The target was small ribosomal subunit protein uS19.

Target sequence: MTDDFTYRGKTLEELQDMSHDELAELMDARARRKLERGLRENEEKLLEKLEDKDRVQTHLRGMIVLPEMVGKTIEIYNGQGFEEVDIEEDMIGHYFGEFAKTRKQVSHSAPGLGATRSSKHVPLK

Starting nanobody, numbered sequentially along the chain: QLQLVESGGGLVQAGGSMRLSCAASRNIRYDRMGWHRQAPGKQRELVAKILIRSTTYADSVKGRFTISRDNTKNTVYLQMNSLKVEDTAVYYCAASTLFSKKEYWGQGTQVTVSS

Backbone model:
């Protein structure tokens, strides 16, 4: 038994066969407006790179994950460096910047309660 | 579904020019579009392809053929100049979405270059 991915009733194969105009009709308002305006030149260059490469770096945090990107690896700039993101089906329609935030489970900057499971000590004597 | 219809083929003398058209049934702005050809007894070969602004040509046609796209008409063109007898073939329009496992093909248009 498999759980096949769908987005608004469409399979990945169906989504990959849509034009960006058709895809816009399925997206939420923000993503729809971006697709209806058309991609910017630097966003189009990213798509061209992804035809030849399975891995690219980008600063384009405002880019939308598109069905044709599934299976690629995109390294997204987060202000300090690039976070590696393997594009999965359930990311379609989200923005790149959503995936290039703090991905660590534990951060030393977290509140004290967030660190409690890792701070147990047994003193030696 | 994407449907492709080629037109513009026919008979032309060597040294002549011809323009092929491929009309698509939907917007193709971000699809990989291409022309392939198959001469009698030969394997089908890529002639030219276009993705967004990037074009690629087979070595045998560089400088003579130009692929272009008119997104307002959902049409891809192949301008063929300085035609040679060796260019005689059935020319096929092909399309896929950017990383698609599906390819769509037209039924082909015959180009015959006579000496």
């Amino acid at each position: 038994m498999t759980d096949d991915f769908t987005y608004r009733g469409k399979t990945l194969e169906e989504l990959q066969d849509m034009s960006h105009d058709e895809l816009a009709e399925l997206m939420d308002a923000r993503a729809r407006r971006k697709l209806e305006r058309g991609l910017r030149e630097n966003e189009e260059k990213l798509l061209e790179k992804l035809e030849d490469k399975d891995r690219v770096q980008t600063h384009l945090r405002g880019m939308i994950v598109l069905p044709e990107m599934v299976g690629k690896t995109i390294e997204i700039y987060n202000g300090q460096g690039f976070e590696e993101v393997d594009i999965e089906e359930d990311m379609i329609g989200h923005y790149f910047g959503e995936f290039a935030k703090t991905r660590k489970q534990v951060s030393h900057s977290a509140p004290g309660l967030g660190a409690t499971r890792s701070s147990k000590h047994v003193p030696l004597k | 579904q994407l449907q492709l219809v080629e037109s513009g083929g026919g008979l032309v003398q060597a040294g002549g020019s011809m323009r092929l058209s491929c009309a698509a049934s939907r917007n193709i702005r971000y699809d990989r579009m291409g022309w392939h050809r198959q001469a009698p007894g030969k394997q089908r070969e890529l002639v030219a392809k276009i993705l967004i602004r990037s074009t690629t040509y087979a070595d045998s046609v560089k400088g003579r053929f130009t692929i272009s796209r008119d997104n307002t008409k959902n049409t891809v063109y192949l301008q063929m100049n300085s035609l040679k007898v060796e260019d005689t073939a059935v020319y096929y329009c092909a399309a896929s979405t950017l990383f698609s496992k599906k390819e769509y093909w037209g039924q082909g248009t015959q180009v015959t270059v006579s000496s």

All structures and changes in binding described here were computed by a structure prediction model, and none was measured experimentally.

## Trial 1: F99→V

The edit F99→V, in CDR3 of the binder, was predicted to boost binding. The phenylalanine had rested against target L50, E68 and K72. Valine kept E68 and exchanged the others for Q16, while binder Y30 gained contact with target L47. A compact side chain may have let the loop settle more comfortably than the ring did. The variant became the template, the best design so far, on which subsequent edits were made.

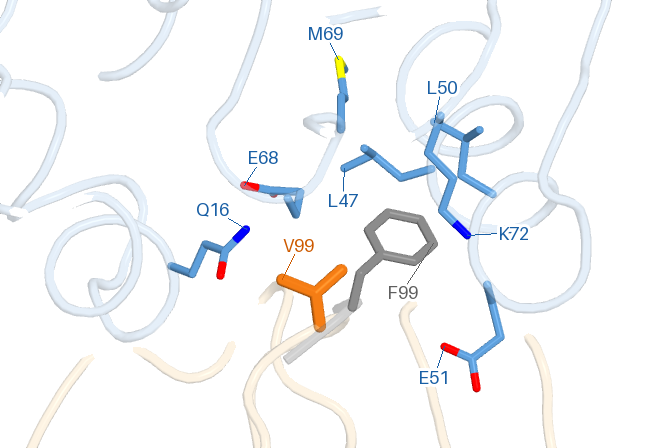
F99→V, with the old side chain in gray, the new one in orange, and target residues including Q16, L50, E68 and K72 in blue. Each close-up shows one of several predicted models, with close polar atoms joined by dashes; the text goes by what most predictions agree on, which may be fewer bonds.

## Trial 2: Y30→R

With Y30→R in CDR1, the modelled interaction became much weaker. The tyrosine had lain against target H20, L39, E44 and L47, forming hydrogen bonds with the L39 backbone and with E44. The variant could not be placed reliably on the target. Although arginine can pair with glutamate, its flexible chain was probably a poor substitute for a flat ring bearing a precisely positioned hydroxyl. The template kept Y30.

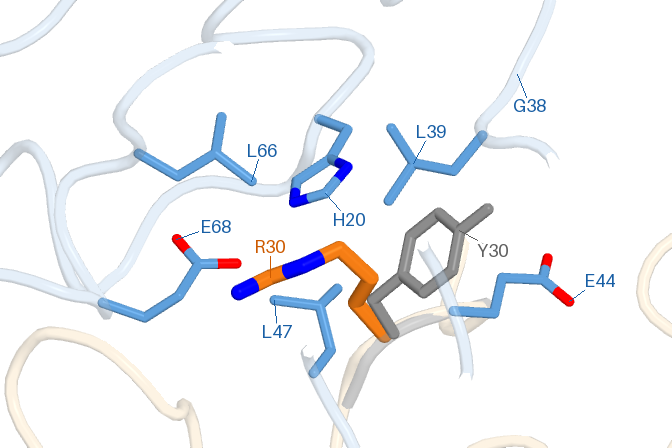
Y30→R, superimposed on the template's pose, near target H20, L39, E44 and L47.

## Trial 3: R53→Y + S96→L

The calculation disfavored R53→Y + S96→L, and neither edit was kept. In CDR2, R53 had formed a salt bridge with target E44 and a backbone hydrogen bond to E48, whereas S96 in CDR3 had no consistent target partner. The variant's binding position was uncertain. Loss of the charge pair or added bulk in CDR3 could have been responsible, and the trial did not separate them.

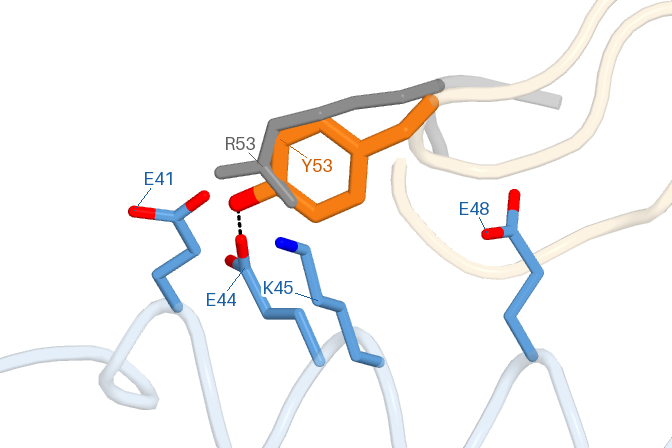
R53→Y beside target E41, E44, K45 and E48.

## Trial 4: I52→N

I52→N, in CDR2, was expected to hurt binding severely and was discarded. Isoleucine had nestled against E44, L47 and E48 on a target helix, where the leucine and the carbon stems of the glutamates offer a nonpolar surface. No dependable complex emerged with asparagine, whose polar amide was presumably ill suited to covering this patch.

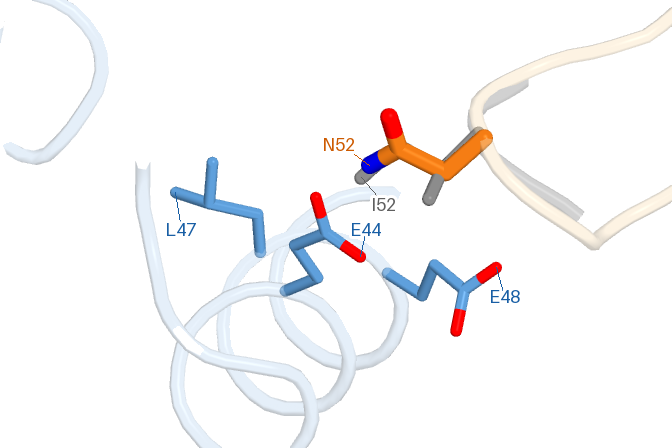
I52→N, overlaid on the template's pose, with target E44, L47 and E48.

## Trial 5: R26→H + R53→S

The pair R26→H + R53→S was far inferior to the template by the score. Binder R26, in CDR1, had leaned on target S19, and binder R53 had supplied the salt bridge to E44. The model found no convincing placement for the variant. Removing both arginines may have reduced attraction to an acidic surface, although neither edit could be blamed individually. Both were dropped.

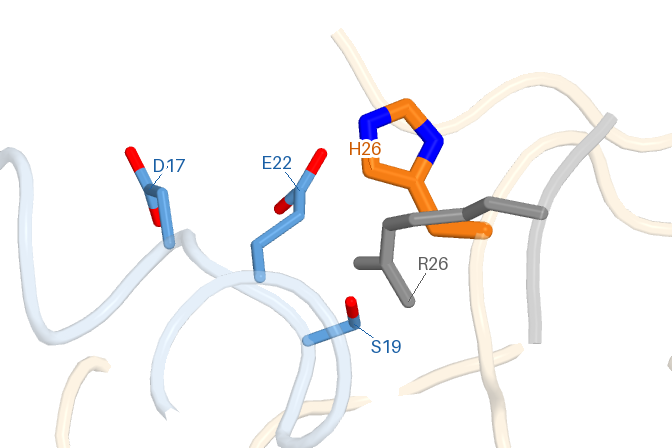
R26→H near target D17, S19 and E22.

## Trial 6: N27→R

Predicted binding diminished sharply with N27→R in CDR1, so the template was unchanged. The asparagine had touched target D21 and hydrogen-bonded to it, while the arginine's contacts could not be established. The longer side chain may not have fitted where the short amide did. A positive charge near an aspartate was evidently no guarantee of improvement.

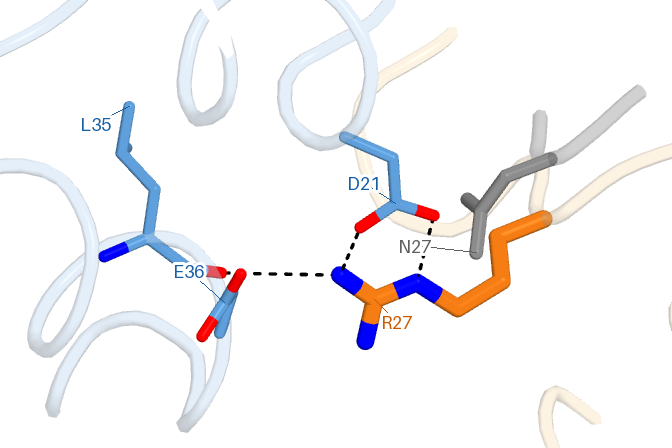
N27→R with target D21, L35 and E36.

## Trial 7: R26→L

R26→L was strongly disfavored by the calculation and was set aside. The binder's arginine had contacted only target S19, yet replacing it with leucine left the docking uncertain. That modest contact did not explain so large an effect. One possibility was that R26 also provided longer-range attraction to the nearby target residues D17 and E22.

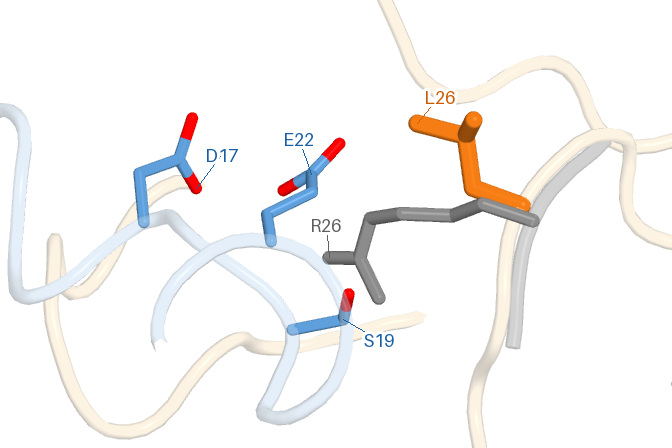
R26→L, placed on the template's pose, beside target D17, S19 and E22.

## Trial 8: S100→G

The modelled interaction grew stronger with S100→G in CDR3. Serine and glycine alike only grazed target Q16 and D17. Elsewhere, binder N27 and Y104 lost their hydrogen bonds to target D21 and D17, respectively, and binder R32 lost its salt bridge with E51. The contacts therefore did not account for the gain, although glycine may have allowed a less strained loop conformation. The edit joined F99→V in the template.

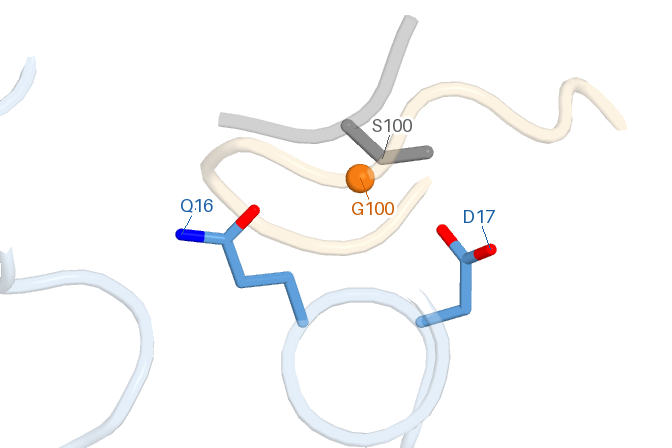
S100→G next to target Q16 and D17.

## Trial 9: R26→E

The charge reversal R26→E was predicted to diminish binding greatly and was not retained. Arginine had still rested on target S19 in the template, but the glutamate variant had no well-defined binding position. Repulsion from target E22 was plausible. Since neutral leucine had also fared badly, however, loss of the arginine itself was the simpler interpretation.

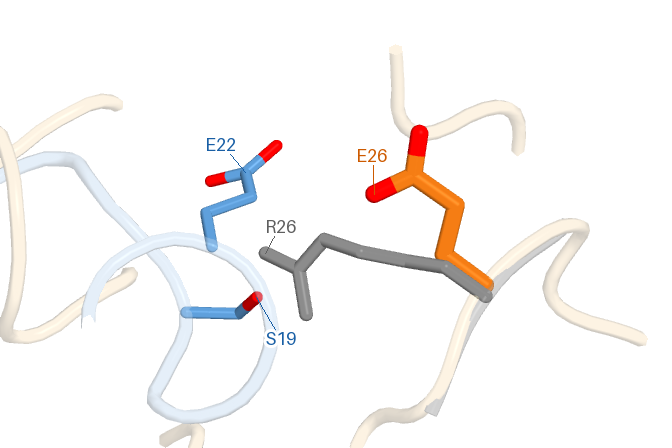
R26→E, superimposed on the template's pose, near target S19 and E22.

## Trial 10: Y30→H

By the score, Y30→H was markedly inferior, and the tyrosine stayed. It had covered target H20, L39 and E44 while hydrogen-bonding to E44 and the L39 backbone. Histidine is also aromatic and can form hydrogen bonds, but it yielded no trustworthy arrangement. Its shorter reach may have prevented it from spanning the same partners.

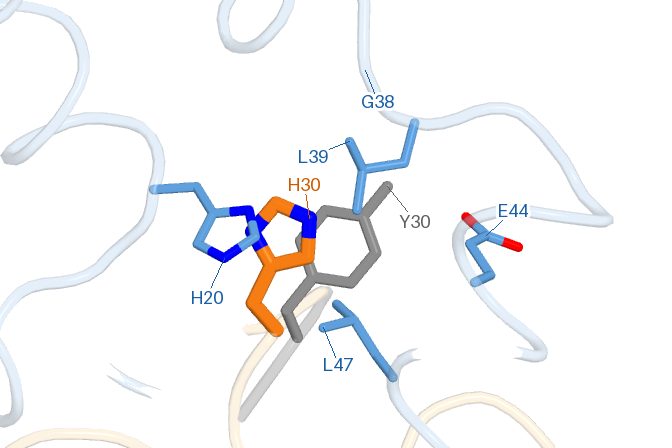
Y30→H, overlaid on the template's pose, among target H20, L39 and E44.

## Trial 11: R26→F

R26→F made the modelled interaction far weaker and was rejected. Whether the ring could take over the arginine's contact with target S19 remained unknown, because the binder was not placed with confidence. Together with the leucine and glutamate results, this suggested that bulk was insufficient and that the position depended on arginine's charge or its long, polar-tipped shape.

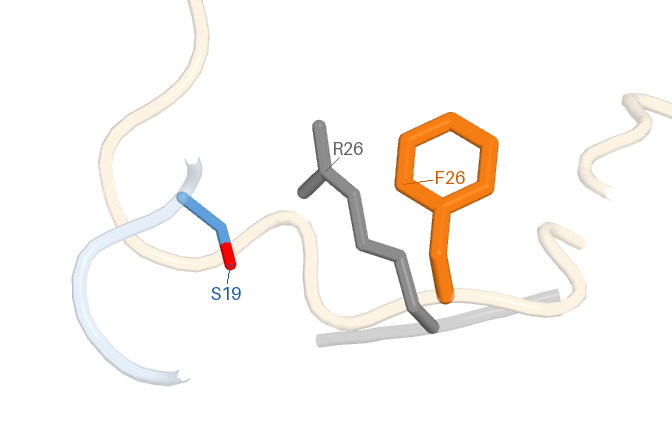
R26→F, placed on the template's pose, beside target S19.

## Trial 12: Y30→S + T97→Y

Combining Y30→S + T97→Y was expected to hurt binding substantially, and the template was retained. Serine removed the ring that had engaged target H20, L39 and E44. In CDR3, T97 had hydrogen-bonded to the backbone of target Q16 and lain against D17 and M18, a close approach that tyrosine might obstruct. The variant's geometry was unresolved. Given the earlier sensitivity of Y30, the result said little about T97→Y alone.

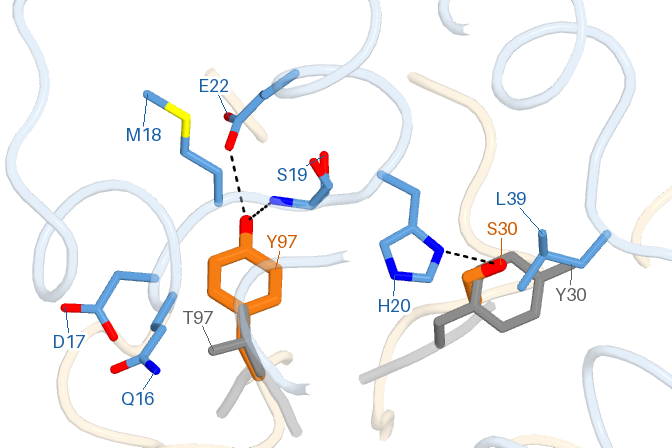
Y30→S + T97→Y with target residues including Q16, D17, M18, H20 and L39.

## Trial 13: K102→Y

The calculation heavily disfavored K102→Y in CDR3. Lysine had made a backbone hydrogen bond to target D17, whereas tyrosine merely brushed E13. The binder also shifted, breaking the hydrogen bonds from its S54 to target E48 and from its T97 to the Q16 backbone. The lysine side chain may thus have supported the loop's shape or its attraction to this acidic region, even though the bond came from the backbone. K102 was kept.

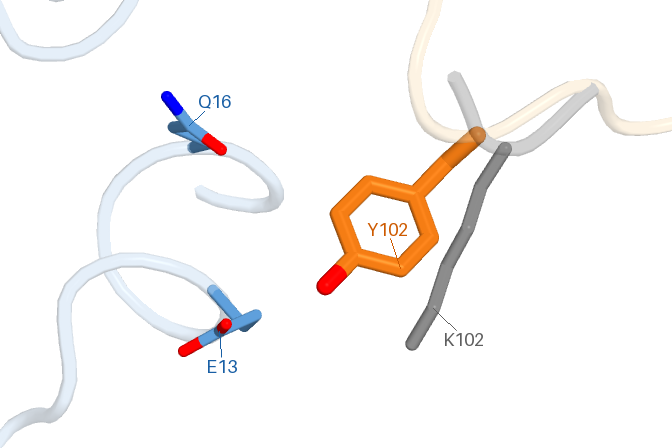
K102→Y near target E13 and Q16, with the earlier binder superimposed on the new pose.

## Trial 14: L51→V + R53→H

The CDR2 pair L51→V + R53→H was superior to the template by the score. Valine preserved leucine's contact with target E51. Histidine replaced the salt bridge to E44 with a hydrogen bond, kept the backbone hydrogen bond to E48 and additionally lay against that residue. Binder L98 also gained contact with target L47. The shorter side chains may have seated the loop more snugly on the helix, although neither could be credited alone. Both entered the template.

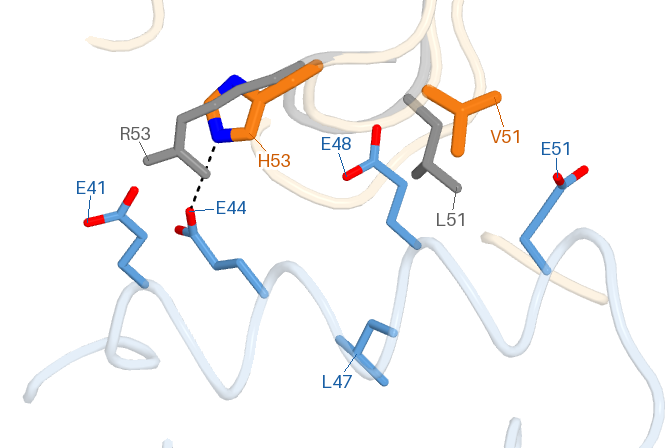
L51→V + R53→H alongside target residues including E44, L47, E48 and E51.

## Trial 15: H53→W

H53→W was predicted to diminish binding. Tryptophan retained histidine's interactions with target E44 and E48 and added packing against E41 and E44, so no lost contact explained the decline. A large, mostly nonpolar ring may have been costly among glutamates that favor exposure to water. The template kept H53.

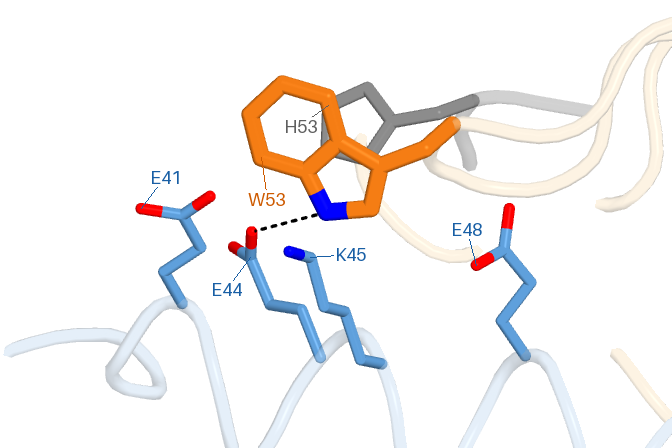
H53→W with target E41, E44, K45 and E48.

## Trial 16: I52→Y

After I52→Y, the modelled interaction was much weaker, and the edit was abandoned. Isoleucine had occupied the patch formed by target E44, L47 and E48, while the tyrosine variant could not be docked convincingly. Since both a small amide and a large aromatic group had been disfavored, the site appeared to require a nonpolar side chain of suitable size and shape.

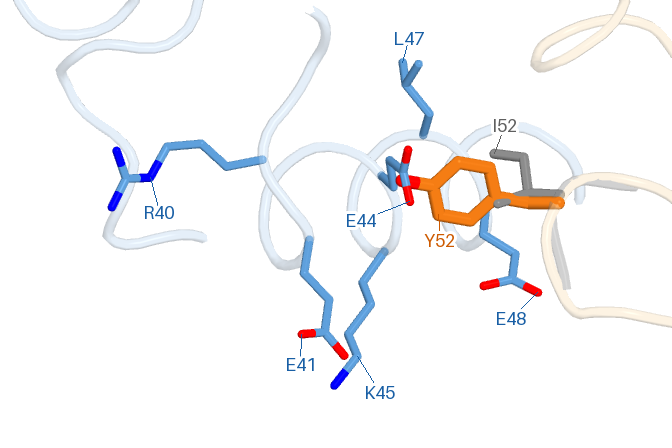
I52→Y, overlaid on the template's pose, near target residues including E44, L47 and E48.

## Trial 17: Y30→K + R32→S

The CDR1 pair Y30→K + R32→S was expected to hurt binding greatly and was not adopted. It removed the tyrosine that engaged target H20, L39 and E44, along with an arginine that, in this template, again formed a salt bridge with target E51. No reliable new contacts could be assigned. Loss of Y30 might have been sufficient, leaving the contribution of R32 undetermined.

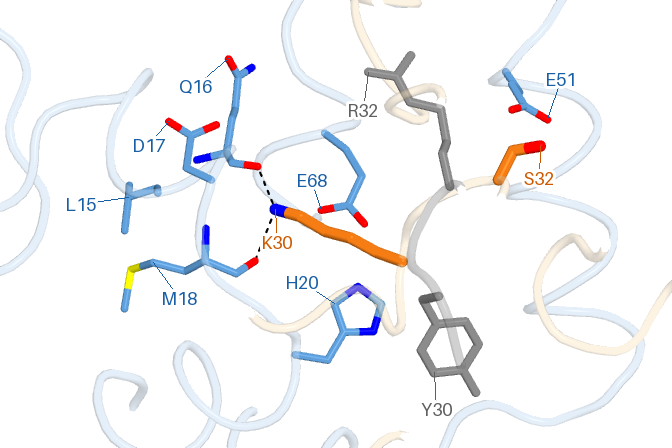
Y30→K + R32→S with target residues including H20, E51 and E68.

## The resulting design

The best design came from trial 14 and carried L51→V + R53→H + F99→V + S100→G. It was far superior to the starting nanobody by the score, and its interface was predicted with moderate confidence.

Final sequence: QLQLVESGGGLVQAGGSMRLSCAASRNIRYDRMGWHRQAPGKQRELVAKIVIHSTTYADSVKGRFTISRDNTKNTVYLQMNSLKVEDTAVYYCAASTLVGKKEYWGQGTQVTVSS

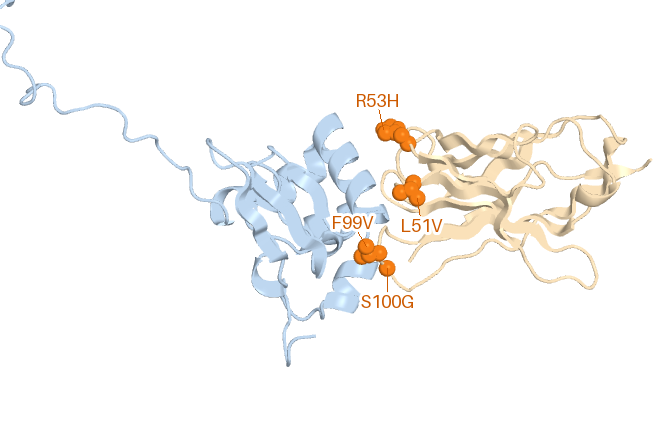
The final complex, with the target in pale blue, the binder in pale orange and the side chains that differ from the start as orange spheres.

The predictions favored a binder that met this largely acidic surface with well-fitted side chains and specific hydrogen bonds. The clearest preferences were for tyrosine at binder position 30, engaging target H20, L39 and E44, for isoleucine at 52, against E44, L47 and E48, and for arginine at 26, beside S19. Lysine at 102 was preferred to tyrosine, and asparagine at 27 to arginine. In the final model, binder R29 and R32 formed salt bridges with target E44 and E51, binder S54 bonded to E48, and binder L98 lay against L47, E51 and E68. Binder T97, K101 and K102 held target Q16 and D17 through hydrogen bonds involving the backbone. Most of these supporting positions were never tested alone.

Around that core, the calculation favored smaller residues: valine at 99, glycine at 100, and valine at 51 together with histidine at 53. It argued against replacing R26, Y30 or I52, against introducing large aromatic side chains at 26, 52, 53 or 102, and against assuming that a new positive charge would help simply because the target residues nearby were acidic.